# Sequence edits to a minibinder for an actinomycete DUF5655 protein

The target is a DUF5655 domain-containing protein from Actinomycetes.

Target sequence: MDEGTGRSDTDVSPEEHFGGEPVAVGTWRAVHDVLAGLGPVQVRVSHSQVALRRASPRGAAVVYLWAPRRYLGARAAPVVVTVVLGRRDGSPRWKEVVHPSPRHWVHHLEVTDPAQVDAEVAAWLREAWGHAG

Starting binder sequence: QYPESEEYRIDISDNAYIYIVINEEYVAFFYIKEIDGEDYIEDYEQVATKDPEEALEVVKEYLQ

All structures and effects on binding described here are computed predictions, not laboratory measurements.

Mutant 1. The binder edits Q1→E, E25→K, I41→V and A48→L together give a large predicted loss against the starting sequence. In a binder loop, E25 forms a salt bridge with target K95, which a lysine cannot keep. On strand 4, I41 lies against target V84 and H104, while the shorter valine reaches only H104. L48 meets target Y71 as alanine does, and E1 has no lasting contact. The lost charge pair and reduced hydrophobic contact are plausible causes, though neither is tested alone. The starting design remains the parent sequence.

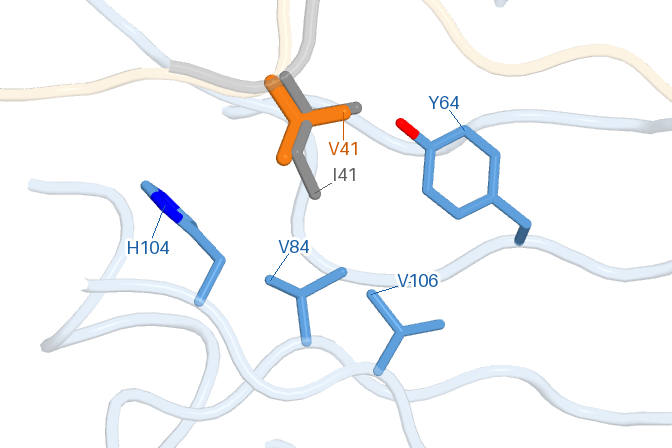
Binder edit I41→V near target Y64, V84, H104 and V106, with the old side chain in gray, the new one in orange and target residues in blue. Here and below, any dashes link polar atoms that lie close in one sampled model; a bond that most other predictions lack is treated as absent in the text.

Mutant 2. Y19→F, on binder strand 2, is predicted to be neutral. Either ring rests on target P100, and phenylalanine also reaches target H99, while binder E38 loses touch with target R103. The ring appears to matter more here than the hydroxyl. The parent sequence keeps Y19.

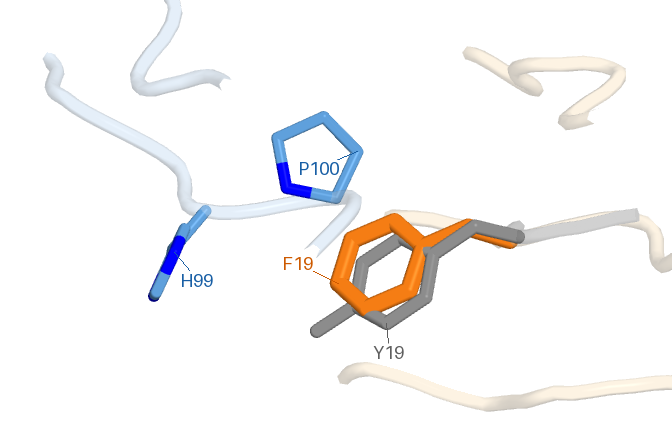
Binder edit Y19→F beside target H99 and P100.

Mutant 3. Combining E38→Q, Y40→H, Y44→H and Y62→N is predicted to be tolerated, with no net gain. On strand 4, Q38 stays against target R103, but H40 gives up the tyrosine's contact with target R58. H44 keeps the backbone hydrogen bond to target Q49 and the contact with target Y64, though it no longer packs against Q49. In the helix, N62 loses hold of target R7. New hydrogen bonds from binder Y26 to target H108 and binder Q46 to target Q49 may compensate. None of the edits is kept.

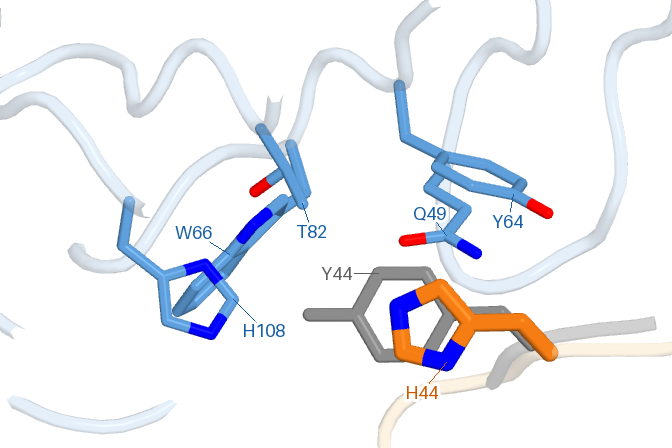
Binder edit Y44→H among target Q49, Y64, W66, T82 and H108.

Mutant 4. With V21→A, N23→Y, F30→V and Y40→W, the predicted effect is negative. Two hydrophobic side chains shrink: A21 on strand 2 no longer reaches target V98, and V30 on strand 3 keeps target P100 but loses V106. W40 spreads across target R58, A60 and R103. Y23 gains a hydrogen bond to target E96, while binder S5 and Y26 lose theirs to that residue. The added aromatic contacts seem not to repay these losses, and the parent sequence stands.

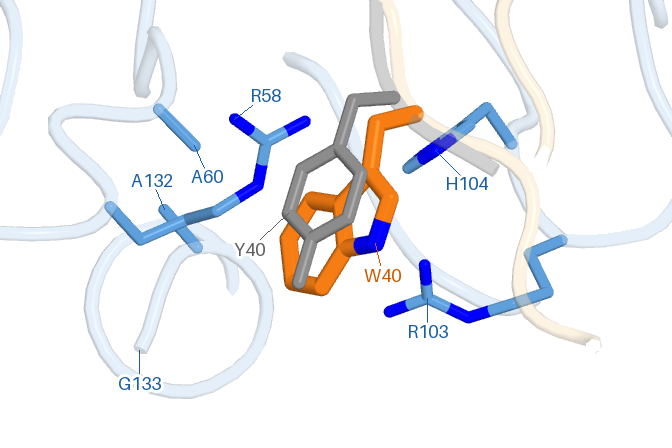
Binder edit Y40→W with target R58, A60, R103, H104, A132 and G133.

Mutant 5. The set Y17→M, F30→D, Y40→D and Y62→Q is predicted to be severely damaging and is discarded. The mutant cannot be placed reliably on the target, so only the old contacts can be read. Y17 hydrogen-bonds to the backbone of target P100, F30 covers target P100 and V106, and Y40 and Y62 lean on target R58 and R7, respectively. Putting a charged aspartate against the nonpolar patch at position 30 is a likely cost, but four aromatic rings disappear at once.

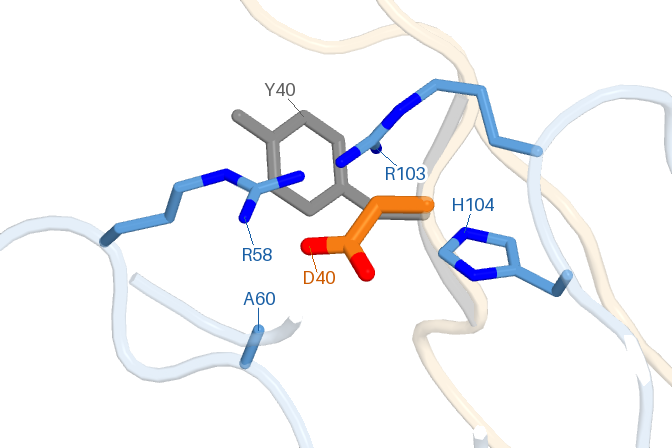
Binder edit Y40→D near target R58, A60, R103 and H104.

Mutant 6. D43→G, on strand 4, is predicted to be beneficial. The aspartate only grazes target T5, G6 and R7, and glycine makes no persistent contact, so the contacts do not explain the gain. Removing a charge or freeing the backbone may help neighbouring residues settle. This mutant becomes the parent sequence.

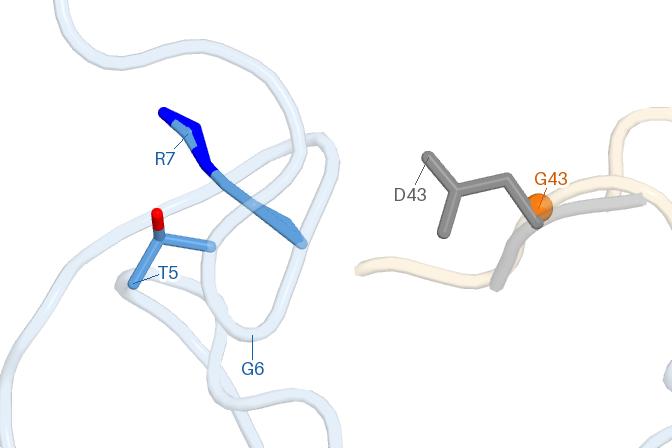
Binder edit D43→G near target T5, G6 and R7.

Mutant 7. For Y2→F, no change in binding is predicted. In the binder's N-terminal loop, tyrosine lies along target K95, whereas phenylalanine lies along target E96. One contact replaces another, and the hydroxyl appears dispensable. Y2 stays.

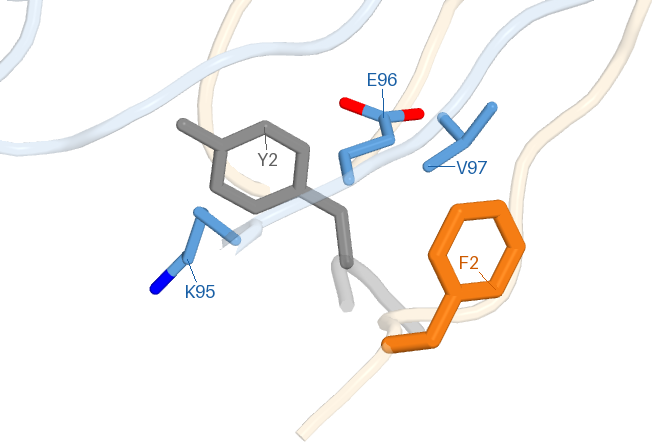
Binder edit Y2→F by target K95, E96 and V97, with the old binder laid onto the new pose.

Mutant 8. Q46→P, on strand 4, is predicted to be neutral. Glutamine makes a backbone hydrogen bond to target S48 and sits against target S48, W66 and Y71. Proline, which has no backbone NH, loses that bond and Y71 but touches target S48, Q49 and W66. Binder Y44 also trades target Q49 and T82 for W66 and H108. The exchanges apparently balance, and the parent sequence is unchanged.

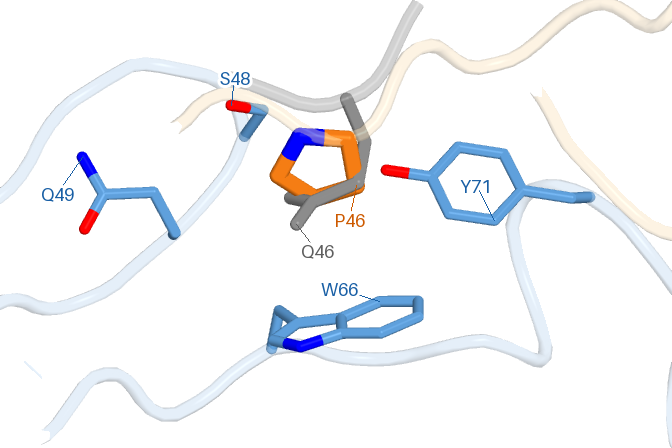
Binder edit Q46→P among target S48, Q49, W66 and Y71.

Mutant 9. Y2→R is predicted to be tolerated, without benefit. Arginine gives up the contact with target K95 and only brushes target E96 and V97, forming no salt bridge. Together with mutant 7, this suggests that the side chain at position 2 contributes little. The edit is not adopted.

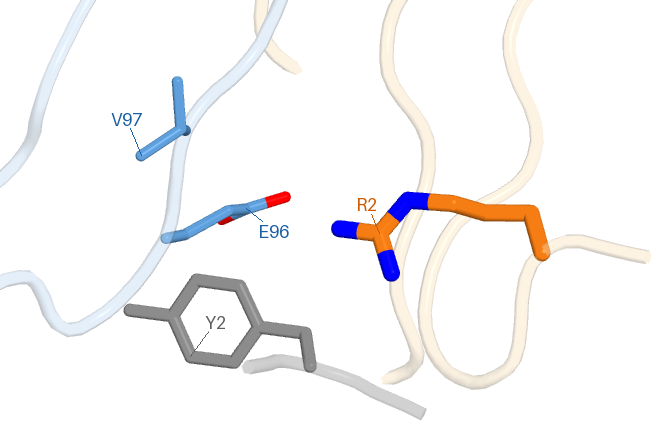
Binder edit Y2→R by target E96 and V97, with the old binder laid onto the new pose.

Mutant 10. E45→Q, on strand 4, is predicted to be deleterious. Glutamate hydrogen-bonds to target S46 and S48, while glutamine keeps only S48. The binder's neighbouring residues loosen too: Y44 stops packing against target Q49, and Q46 loses its backbone bond to target S48. Since the two side chains are similar in size, the carboxylate probably matters, accepting hydrogen bonds from this serine loop better than an amide can. The parent sequence retains E45.

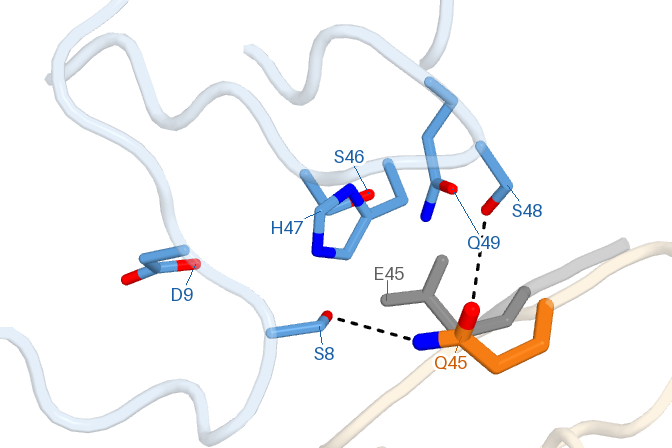
Binder edit E45→Q with target S8, D9, S46, H47, S48 and Q49.

Mutant 11. Y26→M, E38→R, E45→D and Q46→H bring a predicted loss. On strand 3, M26 touches target W66, Y71 and L72 but cannot make the tyrosine's hydrogen bond to target E96. R38 gives up a salt bridge with target R58 and sets a positive charge beside target R103, whose salt bridge to binder D39 disappears. D45 keeps its charge but loses target S46, suggesting that length also counts there. H46 lacks the backbone bond to target S48. Any of these could contribute, and all four edits are dropped.

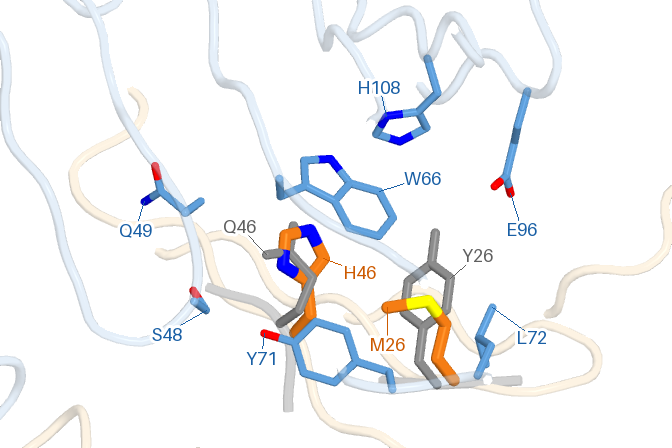
Binder edits Q46→H and Y26→M with target S48, Q49, W66, Y71, L72, E96 and H108.

Mutant 12. Together, E38→L, T49→P, E61→A and Y62→F are predicted to be advantageous. L38 forgoes the salt bridge with target R58 but stays against target R103, whose long aliphatic stem can suit a leucine. Loop position 49 and helix positions 61 and 62 have no lasting target contact in either the parent sequence or the mutant. Elsewhere, binder E45 adds packing and a hydrogen bond to the backbone of target H47. Binder Y44 gains a hydrogen bond to target W66, while losing its backbone bond to target Q49 and its contact with T82. A reseating of strand 4 may underlie the gain, though no single edit can be credited. All four enter the parent sequence.

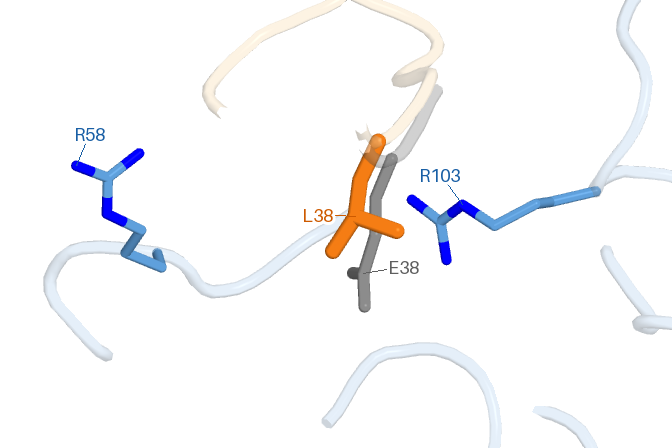
Binder edit E38→L beside target R58 and R103.

Mutant 13. S5→H, I41→Q, E45→K and V47→W produce a large predicted loss. No trustworthy bound arrangement emerges. In the parent sequence, loop residue S5 hydrogen-bonds to target E96, I41 rests on target H104, and V47 only skims target Y71. E45 accepts hydrogen bonds from the target's S46–S48 loop, a role lysine cannot fill. That charge reversal is a reasonable suspect given mutant 10, but the other edits may share the cost. Nothing is carried forward.

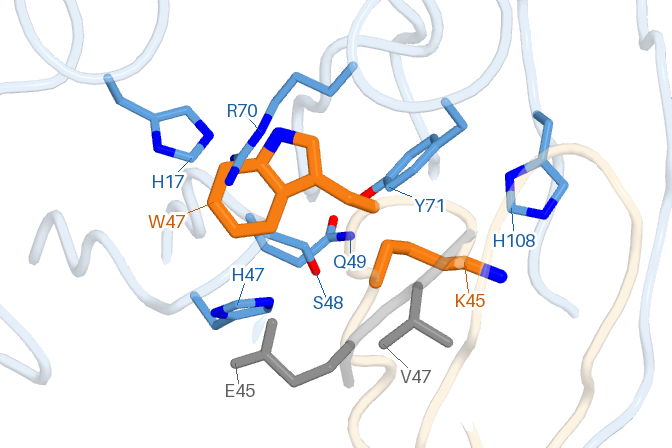
Binder edits E45→K and V47→W with target H17, H47, S48, Q49, R70, Y71 and H108, the mutant laid onto the earlier design's pose.

Mutant 14. The predicted effect of Y40→E is neutral. The tyrosine now sits only loosely by target R58, R103 and H104, and glutamate forms salt bridges with both arginines. However, binder D39 loses its own salt bridge to target R103, so the two acids may be competing for one partner. The parent sequence keeps Y40.

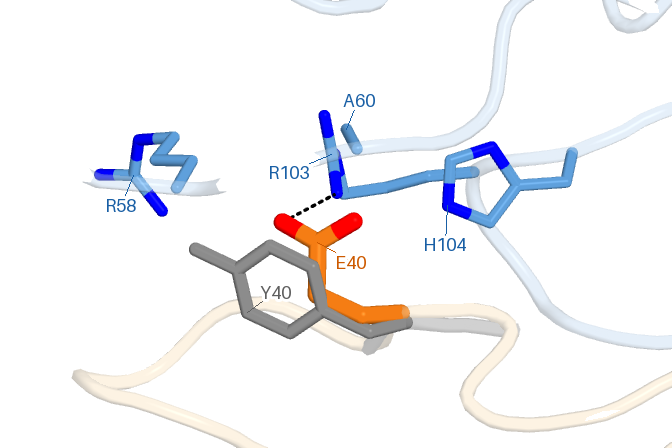
Binder edit Y40→E near target R58, A60, R103 and H104.

Mutant 15. Y17→R, Y19→F, E25→W and I32→L are predicted to be damaging as a group. W25 spreads over target W66, L72, V80, K95, E96 and H108 and hydrogen-bonds to target E110, but sacrifices the salt bridge with K95. R17 loses the hydrogen bond to the backbone of target P100, and binder S5 lets go of target E96. L32, on strand 3, adds target P100 to its contact with S101, and F19 stays on P100. Since Y19→F alone is predicted to be neutral, the lost polar pairings are likelier causes, despite the broader contact. The parent sequence stands.

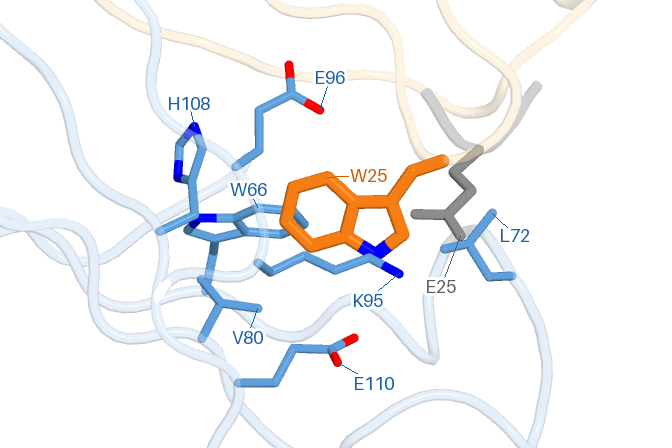
Binder edit E25→W among target W66, L72, V80, K95, E96, H108 and E110.

Mutant 16. For F30→H, L38→M, D39→Q and V47→I, the predicted effect is negative. On strand 4, D39 hydrogen-bonds to target S101, R103 and H104 and forms a salt bridge with R103. Q39 retains only a backbone bond to R103 and packing against target S101 and P102. The more polar H30 keeps target P100 but loses V98 and V106. M38 and I47 behave much like the residues they replace, while binder Y44 loses target W66 and binder E45 loses target H47. Positions 30 and 39 are the probable, though unseparated, sources of the loss. The edits are not kept.

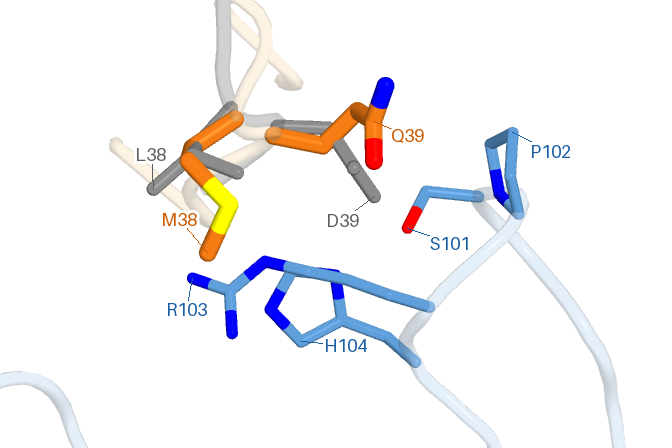
Binder edits D39→Q and L38→M beside target S101, P102, R103 and H104.

The best design overall is mutant 12, which carries E38→L, D43→G, T49→P, E61→A and Y62→F. It shows a large predicted gain over the starting sequence, and its interface is modelled with confidence.

Final binder sequence: QYPESEEYRIDISDNAYIYIVINEEYVAFFYIKEIDGLDYIEGYEQVAPKDPEEALEVVKAFLQ

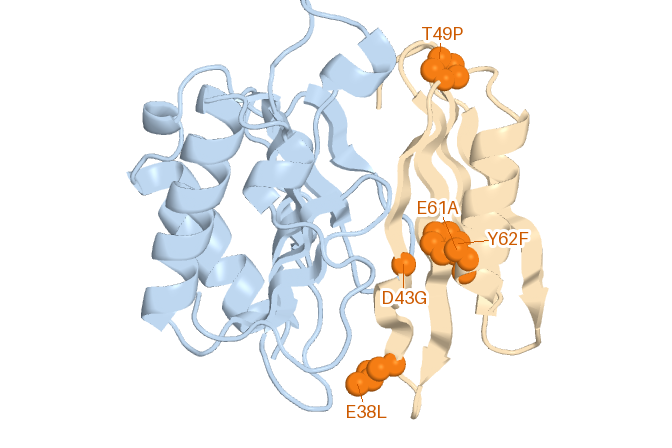
The whole final complex, with the target in pale blue, the binder in pale orange and side chains that differ from the start as orange spheres.

The predictions favor a binder that holds two target loops with acidic side chains: E45 at target S46–S48 and D39 at target S101–H104. The evidence is firmest for E45, where an amide alone brings a predicted loss. They also appear to favor nonpolar cover of target V98, P100 and V106 by binder Y19, V21 and F30, with I41 against target H104. Binder Y44 and Q46 meet the target's Y64, W66 and Y71 rings, although some substitution is tolerated there. The favored polar pairings are binder E25 with target K95, binder S5 and Y26 with target E96, and binder Y17 with the target P100 backbone. Glycine is preferred to aspartate at binder position 43, while positions 2 and 40 are permissive.

The predictions argue against neutralizing, shortening or reversing the acid at binder position 45. On the weaker evidence of combined edits, they also disfavor replacing D39, small or polar residues at position 30, positive charge facing target K95 or R103, and added bulk that costs an existing salt bridge or hydrogen bond.